Side-chain swaps in an antibody Fv against an Agromyces DUF3562 protein

The starting design is an antibody Fv modelled against a largely helical, acidic surface of a DUF3562 domain-containing protein from Agromyces. All structures and outcomes here are computed predictions of the interface, untested by experiment.

Target sequence: MNESEEERAVEEVADRLAERFPGVPRNHVEEVVNDVHLALDGHRIRDFVPVLVEHDARKRLRDEGIRPTHIGDPPDAPPAPPMLRAGKG

Starting design: VH: QVQLQQSGPRLVRPSQTLSLTCAISGDPITGRLRAWNWIRQSPSRGLEWLGYTRYSSSWSNDYAVSVKSRITVNPDTSRNQFTLQLNSVTPEDTALYYCARSWGGRGFQYWGQGTLVTVSS VL: QSALTQPASVSGSPGQSITISCTGTSSDIGNYNRVSWYQQHPDKAPKVLLYYVSKRASGVSSRFSGSKSGNTASLTISGLQAEDQADYHCSSTDDNGISVFGGGTKLTVL

Folding the sequences together gives this model.
């Protein structure tokens, strides 16, 4: 998988996670995806990176206490995002 | 391969609007996780980030405080390009202007060729 | 007046190591790891060398390394070569995507 194909695959991960967590601001979903993706920039087998990004980003979003909205459920107010940008490098 | 090609006038009179265009090939302007930026360079101020437009679920912008009252960055999805408008220019706006793509916290990895814009009568 | 302070010039001889500093505040370098370094040869657009403090961009030699301590980021070039003669710029990007640059450093290889 080349760099351009990896970018597109990670973009699709962000799209899927945004649909799964509609109560989370889209910008925050993208921030989590970017942070998880940056952490893998040393990984030797690049073909697994999009799968790992999706798994790890979904786990982080769930652990922040934000649940995916179910059909028929009232929308929850999203929690304030934790201060996860930068500083954990 | 992502490429950014700039166009626009090289001479603008004081008080007029500077307009530049950056055409994108090899990448859709509507791609997520990236932003489309304008950056300028002058001998007195070095590199100066001006602002961006980006698409997430809608278009959003942010601009440098120093130019926020005068700047607009607009996407054009039909032509896969974005523009800079800088209003009410003065000779202090004379600079080499670049467009650039930023992606996923990885800085500005793709740059246009640069356009030297002179603001004078 | 750059938001980030770099020395105006640095020089070194071939084979030496040199370090270029980039000093900001807690509002940029101190609190954010989106620190990038760019190399710019005459009449060329800048080219990214490092991002996220210390990660090398694709194709960049391991002679280039980066670090951050407090409000200061550093670019180190080891094994200095003639083609390293260029301008070097640092930048920091906040959580909203607002970026600031240093004033630039001219590296002369003697």
């Amino acid at each position: 998988m080349n760099e351009s194909e990896e970018e597109r695959a990670v973009e699709e991960v962000a799209d899927r996670l945004a649909e799964r967590f509609p109560g989370v601001p889209r910008n925050h979903v993208e921030e989590v995806v970017n942070d998880v993706h940056l952490a893998l920039d040393g990984h030797r087998i690049r073909d697994f990176v999009p799968v790992l990004v999706e798994h790890d980003a979904r786990k982080r979003l769930r652990d922040e206490g934000i649940r995916p909205t179910h059909i028929g459920d009232p929308p929850d107010a999203p929690p304030a995002p934790p201060m996860l940008r930068a500083g954990k490098g | 391969q992502v490429q950014l090609q700039q166009s626009g006038p090289r001479l603008v009179r004081p008080s007029q609007t500077l307009s530049l265009t950056c055409a994108i090939s090899g990448d859709p302007i509507t791609g997520r996780l990236r932003a489309w930026n304008w950056i300028r360079q002058s001998p007195s101020r070095g590199l100066e980030w001006l602002g961006y437009t980006r698409y997430s679920s809608s278009w959003s912008n942010d601009y440098a405080v120093s130019v926020k009252s005068r700047i607009t960055v607009n996407p054009d999805t039909s032509r896969n390009q974005f523009t800079l408008q800088l209003n009410s220019v003065t000779p202090e706006d004379t600079a080499l202007y670049y467009c650039a793509r930023s992606w996923g916290g990885r800085g500005f990895q793709y740059w246009g060729q640069g356009t030297l814009v002179t603001v004078s009568s | 007046q750059s938001a980030l302070t770099q020395p105006a010039s640095v020089s070194g001889s071939p084979g030496q190591s040199i370090t270029i500093s980039c000093t900001g505040t807690s509002s940029d370098i101190g609190n954010y790891n989106r620190v990038s370094w760019y190399q710019q040869h005459p009449d060329k657009a800048p080219k990214v060398l490092l991002y996220y403090v210390s990660k090398r961009a694709s194709g960049v030699s391991s002679r280039f390394s980066g670090s951050k301590s407090g409000n200061t980021a550093s670019l180190t070039i080891s094994g200095l070569q003639a083609e390293d003669q260029a301008d070097y710029h640092c930048s920091s990007t906040d959580d909203n995507g607002i970026s600031v640059f240093g004033g630039g450093t001219k590296l002369t290889v003697l």

Residues are numbered sequentially along each chain, and antibody residues are marked VH or VL. In CDR-H1, VH Arg32 and Arg34 form salt bridges with target Glu11, while VH Leu33 rests on target Val10. VH Arg54 pairs with target Glu30, VH Arg101 pairs with target Glu7, and VH Trp103 lies across target Glu7, Val10 and His37. VH Arg106, VL Tyr51 and VL Tyr52 gather around target Leu38. Each trial is compared with the template, the best design so far.

Trial 1 combines VH Arg32Gln, VL Arg34Gln and VL Tyr52Arg, and with these swaps the Fv is predicted to grip the target far worse. In the template, VH Arg32 bridges to target Glu11 and Asp15, VL Arg34 grazes target Ala86, and VL Tyr52 covers target Leu38. The variant cannot be placed reliably, so its contacts are unknown, and no single swap can be blamed.

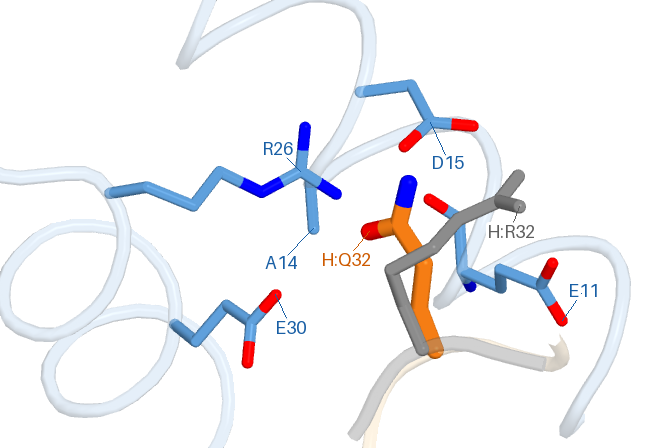
VH Arg32Gln laid onto the template's pose near target Glu11, Asp15, Arg26 and Glu30, with the old side chain gray, the new one orange and target residues blue. Only one of the repeated predictions is pictured each time, with dashes for its possible hydrogen bonds; the discussion ignores those that don't recur across predictions.

Trial 2 sets VL Gly97Tyr against the template, and the two are predicted to bind about equally. The glycine in CDR-L3 has no lasting contact, whereas tyrosine hydrogen-bonds to target Asn34. However, VL Asp95 now lies near target Glu31, and repulsion between the acids may cancel the gain. The template stays.

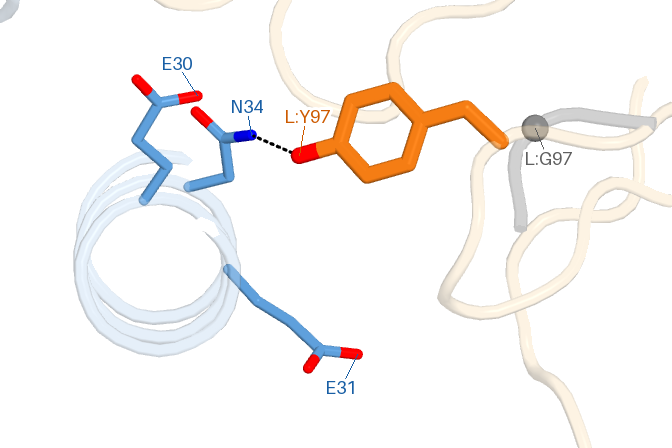
VL Gly97Tyr with target Glu30, Glu31 and Asn34.

In trial 3, which joins VH Arg34Lys, VL Asp95Ser and VL Gly97Tyr, predicted binding gets better. The pose shifts, and the salt bridge from VH position 34 to target Glu11 fades to a light touch. VL Ser95, like the aspartate before it, only brushes target Glu31, and VL Tyr97 just reaches target Glu30. Elsewhere, VH Arg32 settles against target Ala14 and Asp15, and VH Arg54 gains a hydrogen bond to target Asn27. Removing an acid beside an acidic surface plausibly helps, though this trial cannot separate the swaps. All three enter the template.

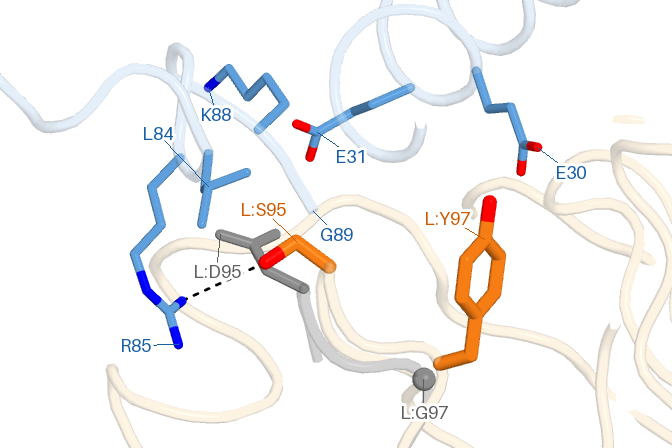
VL Asp95Ser and Gly97Tyr with target Glu30, Glu31, Arg85 and Lys88.

Trial 4, VL Arg34Phe, is expected to weaken binding greatly. The arginine in CDR-L1 skims target Glu31, Asn34 and Asp35, while the phenylalanine variant finds no dependable pose. A wholly nonpolar ring may suit this polar patch poorly, although such faint contacts do not explain so large a loss.

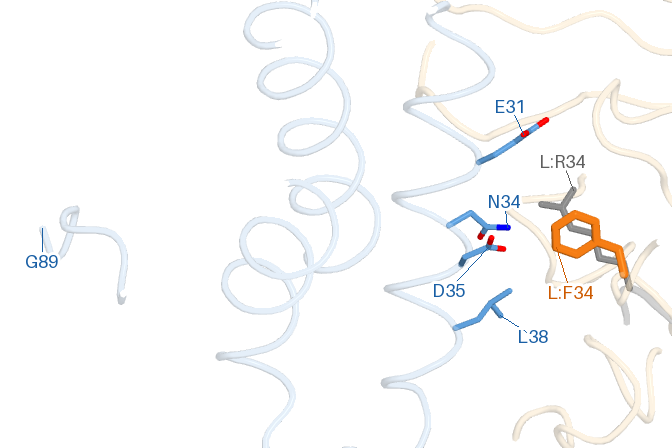
VL Arg34Phe with target Glu31, Asn34, Asp35 and Leu38.

With VH Arg106Asn, in trial 5, the modelled grip is worse. The arginine in CDR-H3 hydrogen-bonds to target His37 and forms a salt bridge with Asp41 in a target loop. Asparagine keeps the contact with target Leu38 and bonds to target Asn34, but the pose shifts and VL Tyr51 also loses its bond to target Asp41. The short, neutral amide probably lacks the reach and charge to secure this edge of the site.

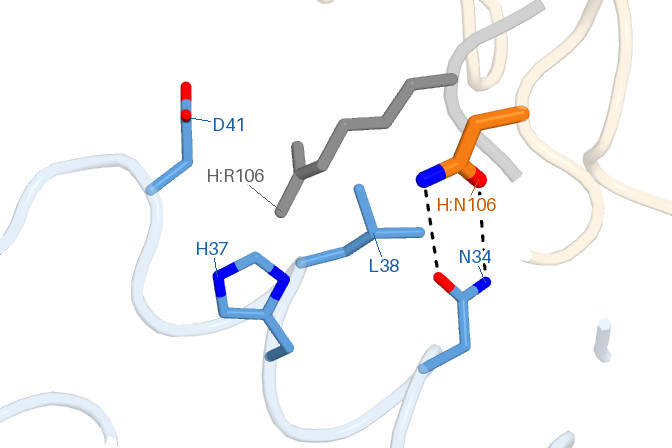
VH Arg106Asn with target Asn34, His37, Leu38 and Asp41.

Trial 6 compares VH Lys34Glu with the template, and the variant is predicted to bind far more weakly. Lysine sits at the fringe of target Glu11, and with glutamate no trustworthy complex emerges. The likely cause is the reversal of charge, which brings one acid toward another.

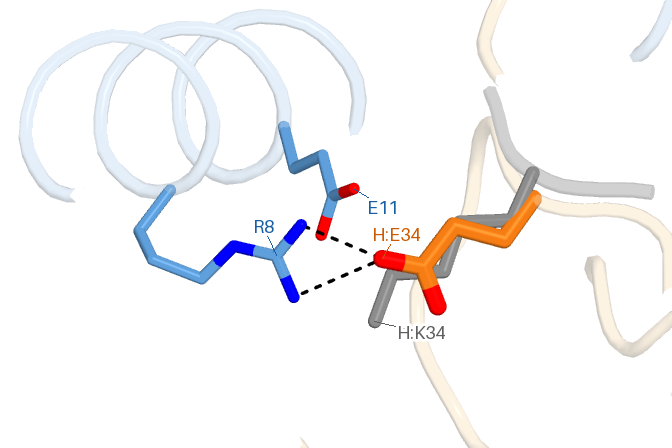
VH Lys34Glu with target Arg8 and Glu11.

As for VL Tyr52Trp, in trial 7, computed binding stays about where it was. Either ring at this CDR-L2 position lies against target Leu38. Nearby, VH Arg106 loses contacts with target His37 and Leu38 but gains a salt bridge to target Glu3. The larger ring seems tolerated without benefit, and tyrosine is kept.

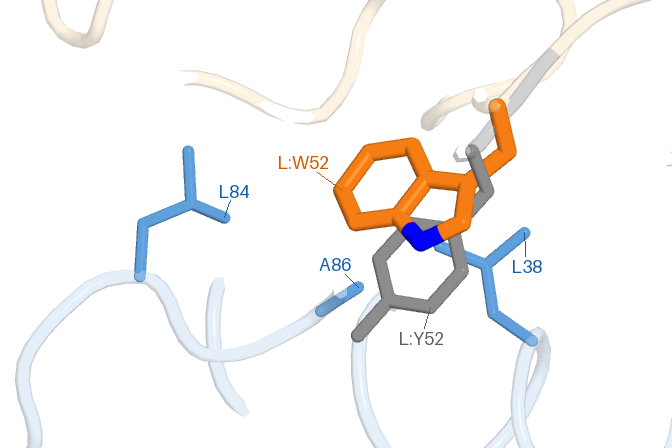
VL Tyr52Trp with target Leu38, Leu84 and Ala86.

For trial 8, the prediction is that VL Tyr52Leu weakens binding. Leucine still meets target Leu38, but VH Arg106 loses its salt bridge to target Asp41, and VH Leu33 comes away from target Val10 and Glu11. Since tyrosine and tryptophan both serve, a broad aromatic face may seat the Fv better than a branched aliphatic group does.

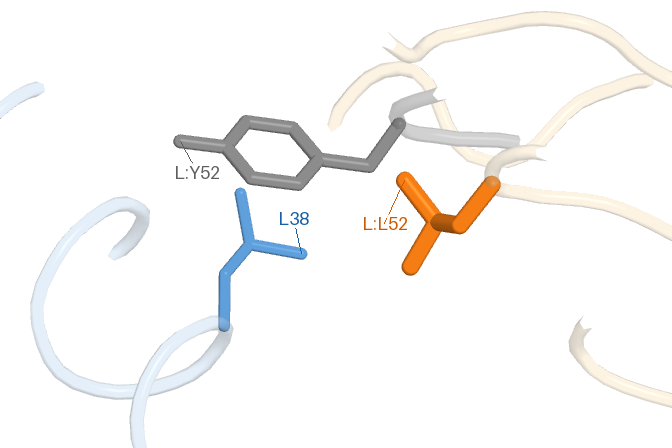
VL Tyr52Leu with target Leu38.

With VH Lys34Arg, in trial 9, the Fv is predicted to hold the target about as well as before. Arginine turns lysine's glancing contact with target Glu11 into a salt bridge, but the pose shifts, VH Trp103 leaves target Val10, and VH Asp27 approaches the like charge of target Glu7. Taken with the glutamate result, this suggests that a positive charge matters more than which residue supplies it. Lysine stays.

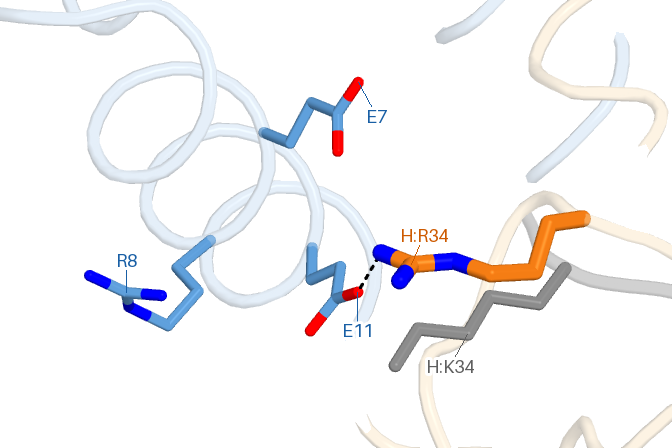
VH Lys34Arg with target Glu7, Arg8 and Glu11.

Trial 10 weighs VL Ser95Leu against the template, and their predicted binding is about the same. Both side chains make only marginal contact with target Glu31, and serine is retained. The equal showing of two dissimilar neutral residues fits the idea that this position mainly benefits from losing its acid.

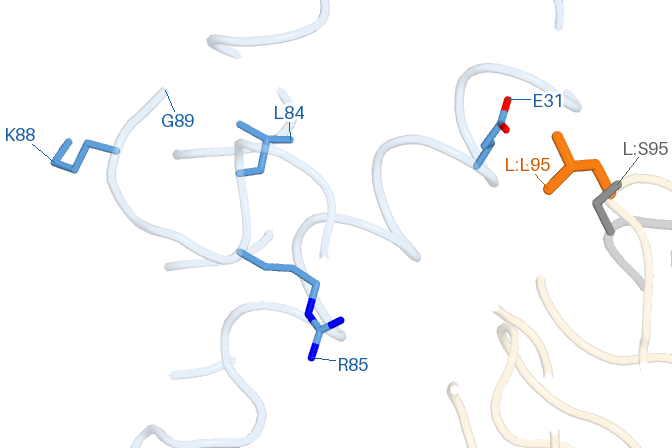
VL Ser95Leu with target Glu31, Arg85 and Lys88.

When it comes to VH Arg32Ser, in trial 11, predicted binding gets far better. Arginine forms salt bridges with target Asp15 and Glu30, but it also lies close to the positive target Arg26. Serine instead hydrogen-bonds to target Asp15 and the backbone of target Glu11, and VH Ser56 gains a bond to target Arg26. The small hydroxyl side chain probably fits closely against the helix while relieving repulsion, so giving up salt bridges need not be costly. This variant becomes the template.

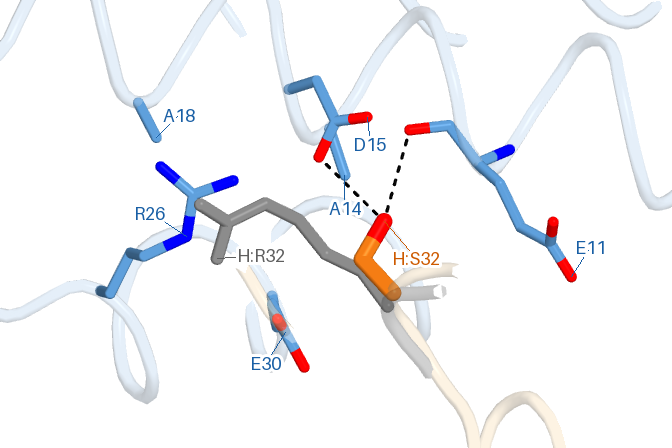
VH Arg32Ser with target Glu11, Ala14, Asp15, Arg26 and Glu30.

Trial 12, VL Arg34Leu, is expected to weaken binding sharply. In the current template this arginine forms a salt bridge with target Asp35. Leucine leans on target Ala86 instead, and VH Arg106 loses its hold on target His37. Like phenylalanine, leucine offers the aspartate no polar partner, which may explain both losses.

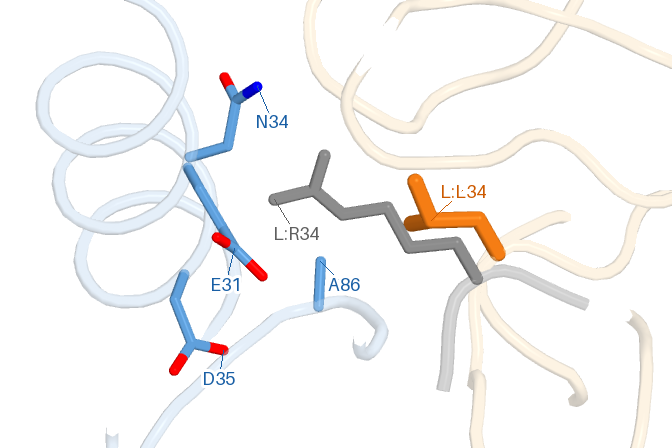
VL Arg34Leu with target Glu31, Asn34, Asp35 and Ala86.

With VH Arg54Lys, VH Gly105Ile and VL Tyr52Met together, in trial 13, the modelled grip is worse. Lysine preserves the salt bridge to target Glu30, and methionine the contact with target Leu38. Isoleucine presses on target Glu31, where glycine only skirted target Asn34 and Leu38. Meanwhile VH Leu33 loses contact with target Ala14 and Val33. That lost packing may matter, but it cannot be traced to one swap, and none is kept.

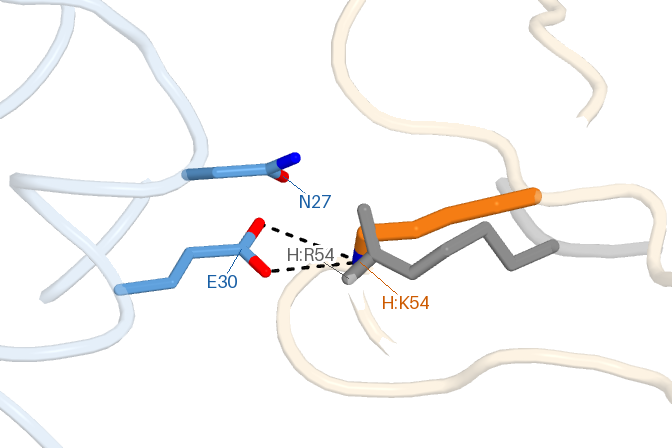
VH Arg54Lys with target Asn27 and Glu30.

Trial 14 sets VH Ser32Tyr, Lys34Arg and Trp103Tyr against the template, and the variant is predicted to bind far more weakly. VH Tyr32 replaces serine's hydrogen bonds with packing against target Glu11, Ala14 and Glu30, and VH position 34 loses its salt bridge. VH Tyr103 retains target Glu7 but lacks tryptophan's contacts with target Val10, Glu11 and His37. The pose shifts, drawing VH Leu33 off target Val10, Glu11 and Ala14. Added bulk at one position and a smaller ring at another may both contribute, but neither is tested alone.

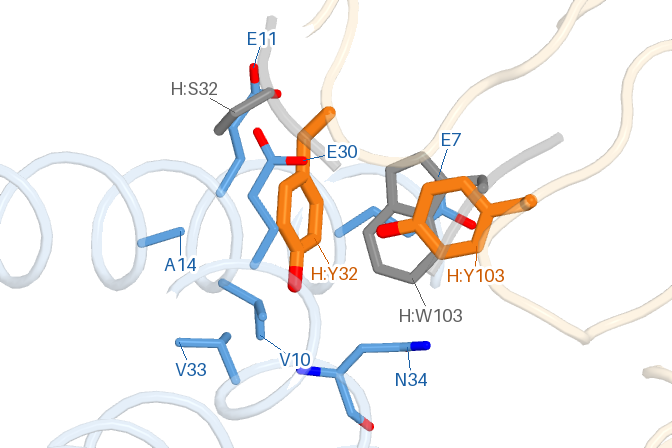
VH Ser32Tyr and Trp103Tyr with target Glu7, Val10, Glu11, Ala14 and Glu30.

As for VL Arg34Tyr, in trial 15, computed binding gets better. A hydrogen bond to target Asp35 replaces the salt bridge, and VL Tyr97 gains a bond to target Asn34. Tyrosine differs from phenylalanine only by a hydroxyl, so a polar tip that reaches the aspartate seems more important than charge, although the two rings are tried on different templates. The swap is kept.

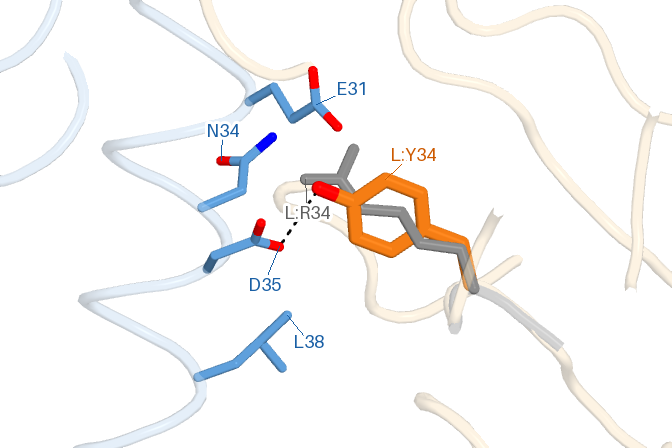
VL Arg34Tyr with target Glu31, Asn34, Asp35 and Leu38.

The trial 15 variant is the best design overall, carrying VH Arg32Ser and Arg34Lys with VL Arg34Tyr, Asp95Ser and Gly97Tyr. Its interface is modelled with confidence, and it is predicted to bind far better than the starting design.

Final design: VH: QVQLQQSGPRLVRPSQTLSLTCAISGDPITGSLKAWNWIRQSPSRGLEWLGYTRYSSSWSNDYAVSVKSRITVNPDTSRNQFTLQLNSVTPEDTALYYCARSWGGRGFQYWGQGTLVTVSS VL: QSALTQPASVSGSPGQSITISCTGTSSDIGNYNYVSWYQQHPDKAPKVLLYYVSKRASGVSSRFSGSKSGNTASLTISGLQAEDQADYHCSSTDSNYISVFGGGTKLTVL

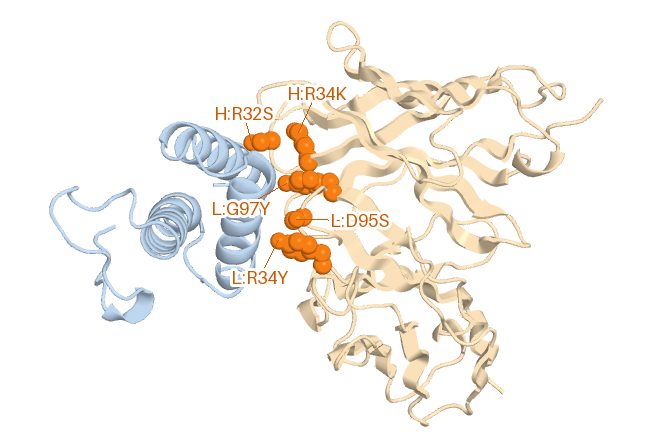
The whole final complex, with the target pale blue, the Fv pale orange and the side chains that differ from the start as orange spheres.

Against this target, the predictions favor positive side chains placed at particular acids: VH Lys34 or Arg34 at target Glu11, VH Arg106 at target Asp41 and, judging from contacts alone, VH Arg54 at target Glu30 and VH Arg101 at target Glu7. Among these, VH Leu33 and Trp103 cover the patch around target Val10, while an aromatic ring at VL position 52 covers target Leu38.

Elsewhere the predictions favor neutral residues: a small hydrogen-bonding serine at VH position 32, an uncharged residue at VL position 95, and at VL position 34 a tyrosine whose polar tip reaches target Asp35. They argue against acids facing target Glu11 or Glu31, an arginine close to target Arg26, a purely nonpolar side chain at VL position 34, and a short neutral one at VH position 106.